Biochemist: Which surface of the target does this binder cover? The target is Mini-ribonuclease 3 from Eubacteriales, and the binder is a 63-residue minibinder.

Target sequence: MLADLFDTPLSPTHAAQFSPLALAFIGDAVYELLARGQVLAGGSAPVGKLHHRTVGFVRADAQAQAAHVLLPLLDEAEIAVLRRGRNANTAHVAKHADPIDYRYATGLEALFGYLYLTGRTDRLRQLFALIIKEKEAAAGTT

Starting binder: NNGYLSEEVQEILIRIAAAVDDTPDVAETERLLAELLAVGDMNHIYVKYTIKEAKQFLARAAQ

In silico complex, binder last:
Amino acid sequence: MLADLFDTPLSPTHAAQFSPLALAFIGDAVYELLARGQVLAGGSAPVGKLHHRTVGFVRADAQAQAAHVLLPLLDEAEIAVLRRGRNANTAHVAKHADPIDYRYATGLEALFGYLYLTGRTDRLRQLFALIIKEKEAAAGTT
Amino acid sequence: NNGYLSEEVQEILIRIAAAVDDTPDVAETERLLAELLAVGDMNHIYVKYTIKEAKQFLARAAQ
Repeated sequence: MLADLFDTPLSPTHAAQFSPLALAFIGDAVYELLARGQVLAGGSAPVGKLHHRTVGFVRADAQAQAAHVLLPLLDEAEIAVLRRGRNANTAHVAKHADPIDYRYATGLEALFGYLYLTGRTDRLRQLFALIIKEKEAAAGTT
Repeated sequence: NNGYLSEEVQEILIRIAAAVDDTPDVAETERLLAELLAVGDMNHIYVKYTIKEAKQFLARAAQ
């Protein structure tokens, strides 16, 4: 967690009682924090450039791809949370060119929200590092 | 960018996701899996994952 000053971790059972959209709500902020931290690790730049680079992590298609990178590496409880977020609230899905991207992005955010609320900070760092590794591999050196 | 999916395939992926988890339905999953195998791009990561997910559900249901 960002600091023990704010929250005591929830049990997995208690955290699972949140709706998947509530998990995605906090997970959106958690994922953005990790993404902004990664962007800053790449060096100082004008804030407009930092925002632009952050968009490359947090837009729906990037998150959906990250979800699929992680899925083979998740345990049963983590997969269940991601799937609950993917399947949440079909009546209000935003109209995108790729609705499936939006659904998996919500699933990824639900997973990150769940891990945050349960105090699994090392797991969050581990999973985000795997996303970074895959993103760098896909970019190549051309 | 990567791996554009037709509207038809996207709908099949979404419906399978619901049939295996949200509202479990063996017959619907079997029908949709057959459609996905016929029209989906087998190299697309979303298609690959969804085939795996559907097959795992059907294997559990056959127990």

Structural biologist: A mostly helical patch, with H68 and L71 under the binder's third helix, I100 and the acidic D98 under its first, and a basic stretch around R83 and R86. All structures and effects on binding here are inferred from computation, not measured.

Biochemist: Each variant builds on the best design so far, the incumbent. If L to R at position 5 and D to L at position 21 are the only differences, does binding stay the same?

Structural biologist: No, it is predicted to fall sharply. Binder L5, in a loop, grazes target I100, while D21 in helix 1 lies at the edge of target R83, R86 and N87. The variant has no reliable pose. Losing an acid near arginines could hurt, but the two replacements can't be separated.

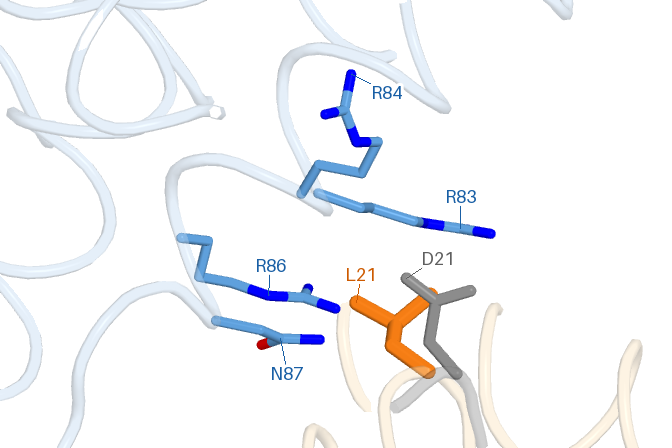
D to L at position 21, overlaid on the incumbent's pose near target R83, R86 and N87, with the old side chain gray, the new one orange and target residues blue. Throughout, dashed lines are the polar contacts of just the one model drawn; the discussion ignores those that don't recur across predictions.

Biochemist: Would Y to Q at position 49 strengthen the grip?

Structural biologist: No, the predicted grip weakens. This helix 3 tyrosine rests against target H68 and L71 and hydrogen bonds to R83. Glutamine keeps the packing but loses that bond, which may explain the drop, even though binder D21 gains links to target R83 and N87.

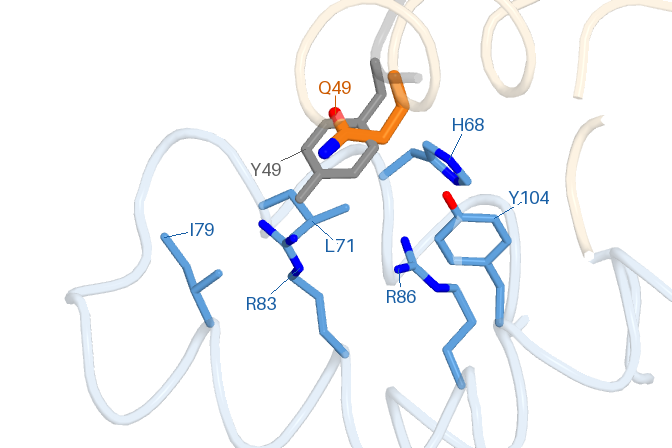
Y to Q at position 49, with target H68, L71, R83 and Y104.

Biochemist: What is the impact of Q to L at position 10?

Structural biologist: Computed binding strength decreases greatly. The glutamine, in helix 1, lies against target D98 and I100; with leucine, the binder can't be placed with confidence. A purely hydrocarbon side chain may be a poor neighbor for the aspartate.

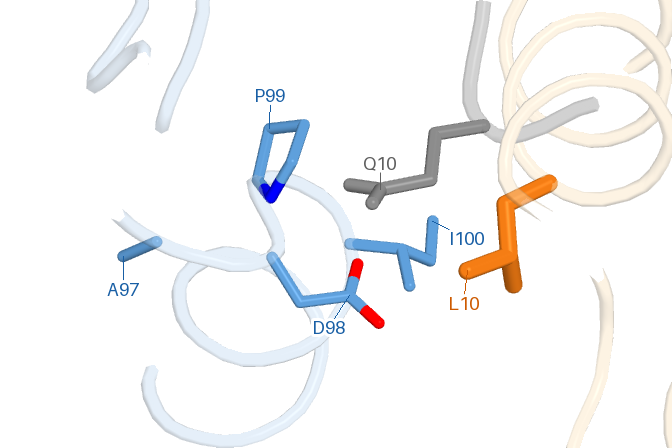
Q to L at position 10, with target D98, P99 and I100.

Biochemist: Say we put in D to F at position 22 and Y to H at position 46. Gain, loss or no real change?

Structural biologist: A large predicted loss. Binder D22, in helix 1, only brushes target N87. Y46, in helix 3, nestles among target A64, H68, I100 and D101, hydrogen bonding to the last. No dependable pose emerges, so neither replacement can be singled out.

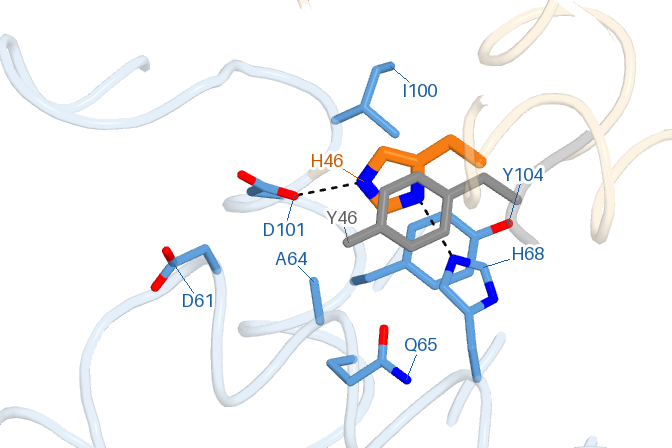
Y to H at position 46, with target A64, H68, I100 and D101.

Biochemist: With Y to I at position 49 as the only difference, does binding hold steady?

Structural biologist: No, it is expected to drop steeply. The tyrosine's contacts with target H68, L71 and R83 give way to an uncertain pose. Isoleucine has no polar tip and branches close to the backbone, which may fit badly here. The starting design remains the incumbent.

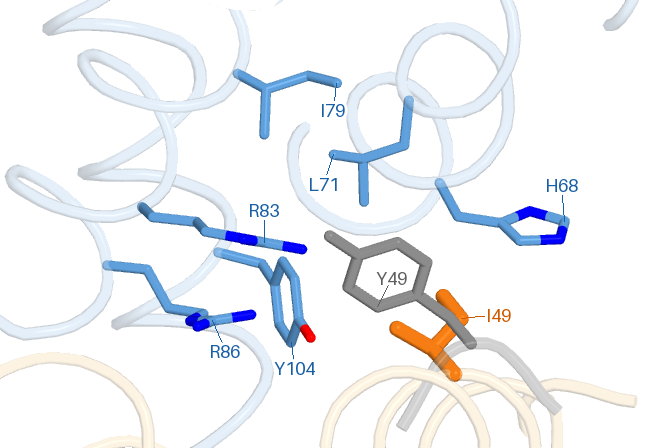
Y to I at position 49, with target H68, L71 and R83.

Biochemist: Would Y to R at position 4, with Y to H at position 46, tighten the hold?

Structural biologist: Yes, predicted binding strengthens, and both carry forward. Loop position 4 goes from no lasting contact to a salt bridge with target D98. Binder H46 hydrogen bonds to target H68 as well as D101, and lies against I100 and Y104. Either could help. Since histidine is tolerated here, suspicion for the earlier loss shifts toward F22, without proof.

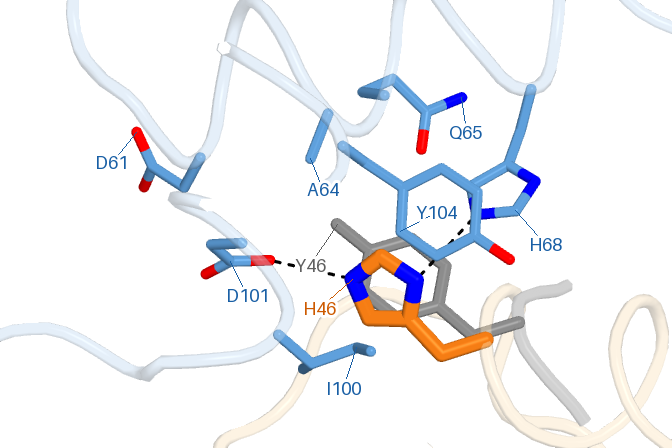
Y to H at position 46, with target H68, I100, D101 and Y104.

Biochemist: Identify the impact of Q to L at position 10 plus A to L at position 18.

Structural biologist: Modelled binding strength falls a long way, leaving no trustworthy pose. Binder Q10 now hydrogen bonds to the backbone of target I100, which a leucine side chain can't do. A18, also in helix 1, just skims target N87. Leucine at 10 is damaging alone in the starting design, so it may suffice here.

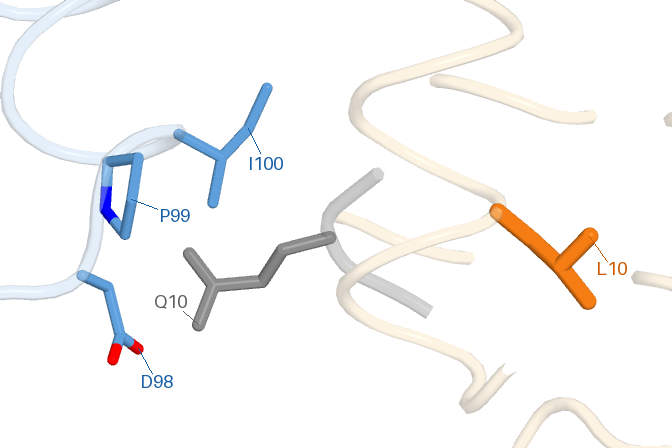
Q to L at position 10, overlaid on the incumbent's pose beside target D98, P99 and I100.

Biochemist: Suppose R to H at position 4 and Q to H at position 10. Gain, loss or neither?

Structural biologist: A heavy loss, by prediction. Binder H4 gives up the salt bridge to target D98. H10 touches target P99 and I100 and hydrogen bonds to D98 instead of the I100 backbone. That new bond apparently doesn't make up for what is lost.

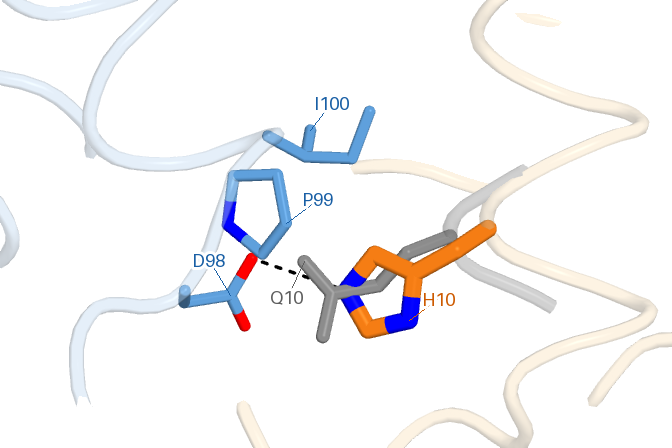
Q to H at position 10, with target D98, P99 and I100.

Biochemist: If only L to Y at position 5 and L to R at position 13 differ, is binding unchanged?

Structural biologist: No, it is predicted to be far weaker. Binder L5 lightly touches target D98 and I100, and L13 in helix 1 leans on I100. The variant has no settled pose. A charge against that isoleucine is a plausible cause, though the tyrosine may contribute.

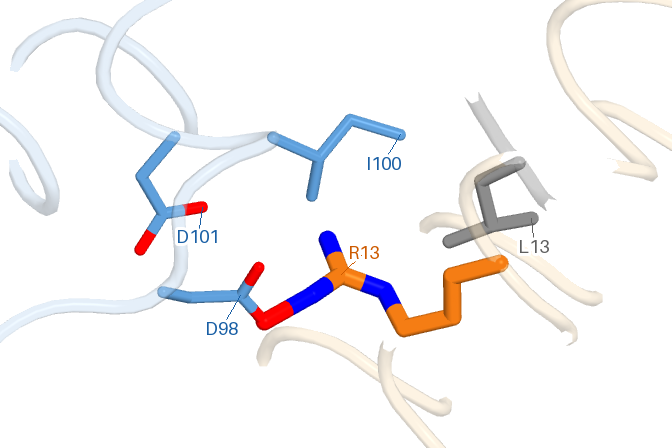
L to R at position 13, with target D98, I100 and D101.

Biochemist: Would Y to Q at position 49, with K to R at position 55, strengthen the grip?

Structural biologist: Yes, the computed grip improves, making this the incumbent. Binder Q49 keeps the packing against target H68, L71 and Y104 but drops the bond to R83, which forms a salt bridge with binder D21. Position 55, further along helix 3, has no stable contact either way. Glutamine alone loses in the starting design, so R55 or the presence of R4 and H46 may matter; the contacts don't settle it.

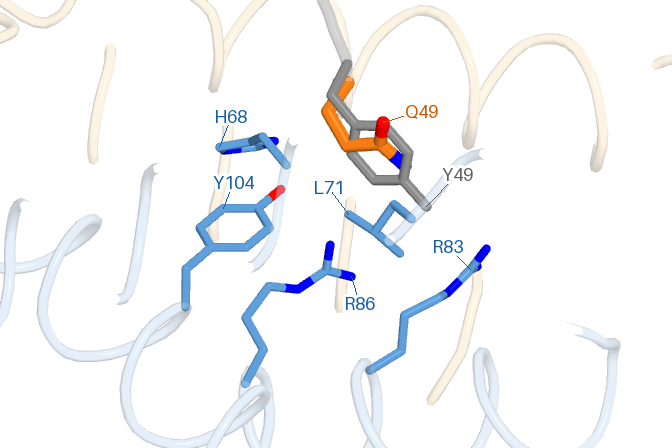
Y to Q at position 49, with target H68, L71, R83 and Y104.

Biochemist: How do E to D at position 11 and I to L at position 14 affect binding strength?

Structural biologist: It is predicted to decrease. Both sit in helix 1. Position 11 has no steady partner before or after, and leucine at 14 meets target I100 and R103 just as isoleucine does. The contacts don't explain the decline.

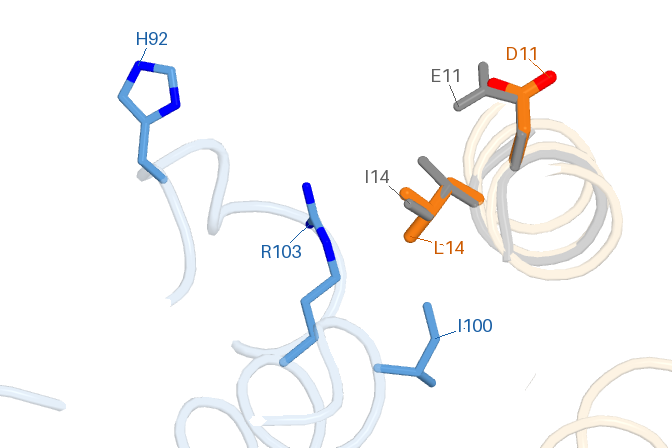
I to L at position 14 and E to D at position 11, with target H92, I100 and R103.

Biochemist: Say we introduce R to Y at position 4 and Q to F at position 49. Gain, loss or no real change?

Structural biologist: A large computed loss. Binder R4, which in this incumbent hydrogen bonds to the backbone of target A97, becomes a tyrosine with no persistent contact. F49 keeps the glutamine's target neighbors, H68, L71 and Y104. The missing bond or the loss of polarity at 49 could be responsible.

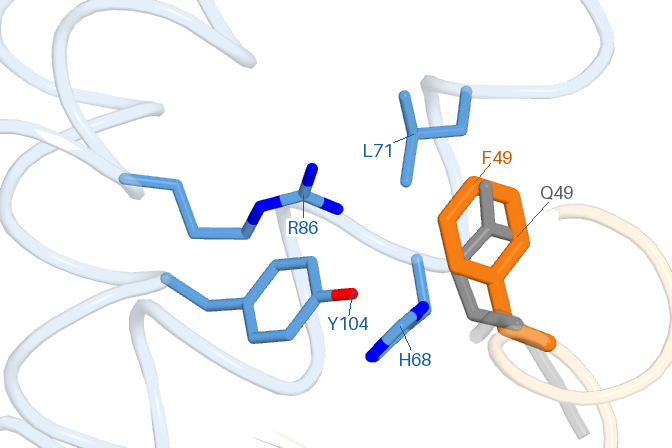
Q to F at position 49, with target H68, L71 and Y104.

Biochemist: With just Q to S at position 10 and E to K at position 53, does binding stay the same?

Structural biologist: No, predicted binding plunges, and the pose becomes uncertain. Binder E53, in helix 3, forms salt bridges with target R83 and R86, which would likely repel lysine. Serine may also be too short to reach target P99 and I100 as Q10 does.

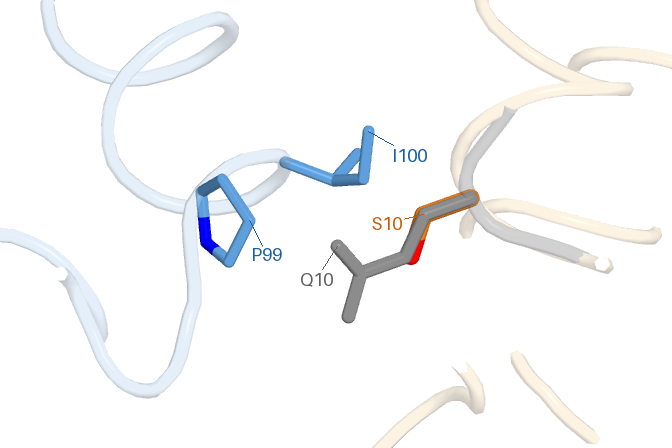
Q to S at position 10, overlaid on the incumbent's pose beside target P99 and I100.

Biochemist: Would T to W at position 50 improve the hold?

Structural biologist: No, the modelled hold is much weaker. This helix 3 threonine makes only glancing contact with target Y104, and tryptophan leaves no credible pose. There is probably too little room for so large a ring.

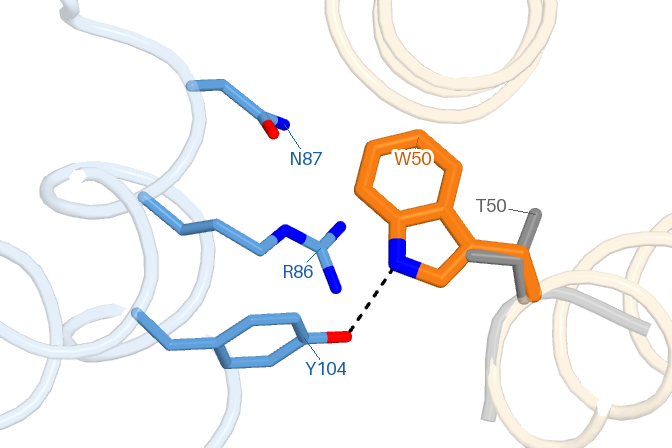
T to W at position 50, with target R86, N87 and Y104.

Biochemist: What does M to P at position 42 do to binding strength?

Structural biologist: It is predicted to increase, and this variant becomes the incumbent. Neither residue at this loop position has a steady target contact, but binder L5 now settles against target I100. Proline may stiffen the loop before helix 3, an indirect effect the contacts can't confirm.

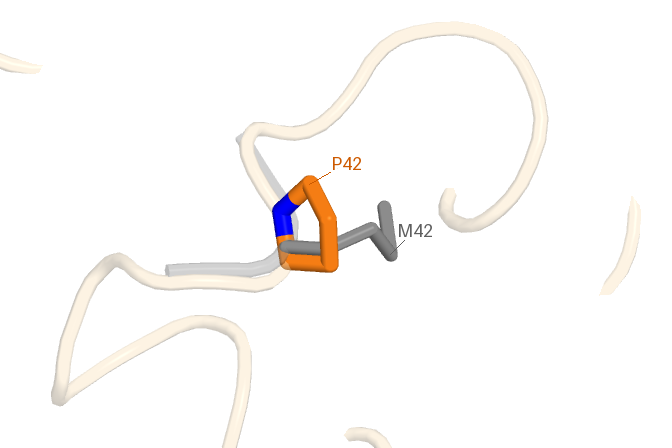
M to P at position 42, with no target residue close enough to be drawn.

Biochemist: Suppose I to M at position 45. Gain, loss or no real change?

Structural biologist: No real change in predicted binding, so isoleucine stays. From helix 3 it touches target H68, while methionine also reaches A64 and Q65. The wider contact may be offset by the cost of ordering a flexible side chain.

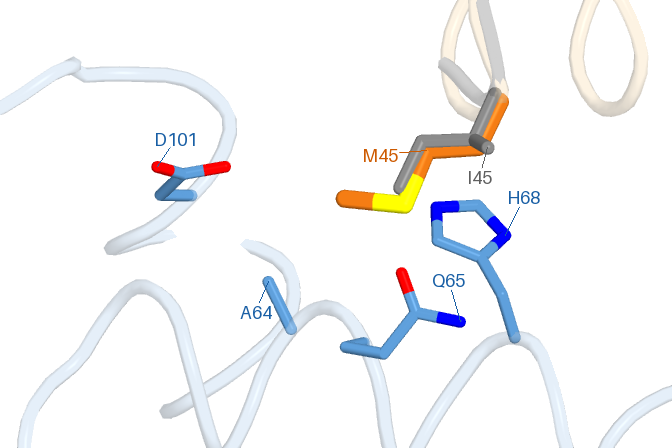
I to M at position 45, with target A64, Q65 and H68.

Biochemist: Which design is best overall?

Structural biologist: The one carrying R4, P42, H46, Q49 and R55. It is predicted to bind far better than the start, with a confidently modelled interface.

Its sequence: NNGRLSEEVQEILIRIAAAVDDTPDVAETERLLAELLAVGDPNHIHVKQTIKEARQFLARAAQ

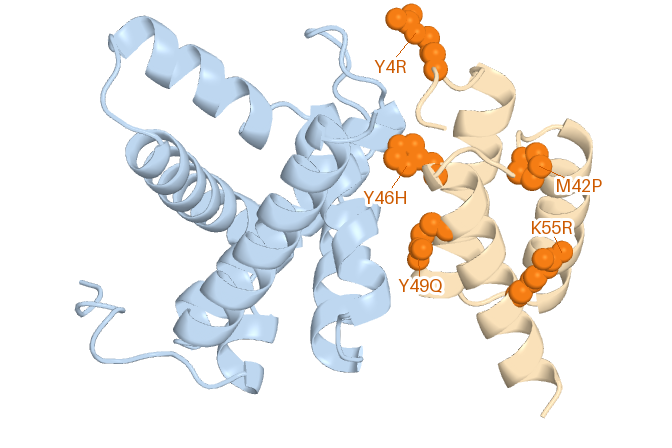
The whole final complex, with the target pale blue, the binder pale orange and side chains that differ from the start as orange spheres.

Biochemist: So what does this target want from a binder?

Structural biologist: The predictions favor hydrophobic cover for target I100 from binder L5, L13 and I14, with Q10 alongside. They favor acids at binder positions 21 and 53, facing target R83 and R86. Around target H68 and Y104, the best design uses I45 and Q49 for packing and H46 for hydrogen bonds to target H68 and D101, while binder N2 bonds to target Q65. Proline at 42 helps on its own, whereas R4, H46, Q49 and R55 win only in paired replacements.

On their own, leucine at 10, isoleucine at 49 and tryptophan at 50 are strongly disfavored. With less certainty, because the replacements come in pairs, the predictions also argue against charges at 5 or 13, removing the acids at 21 or 53, and giving up arginine at 4.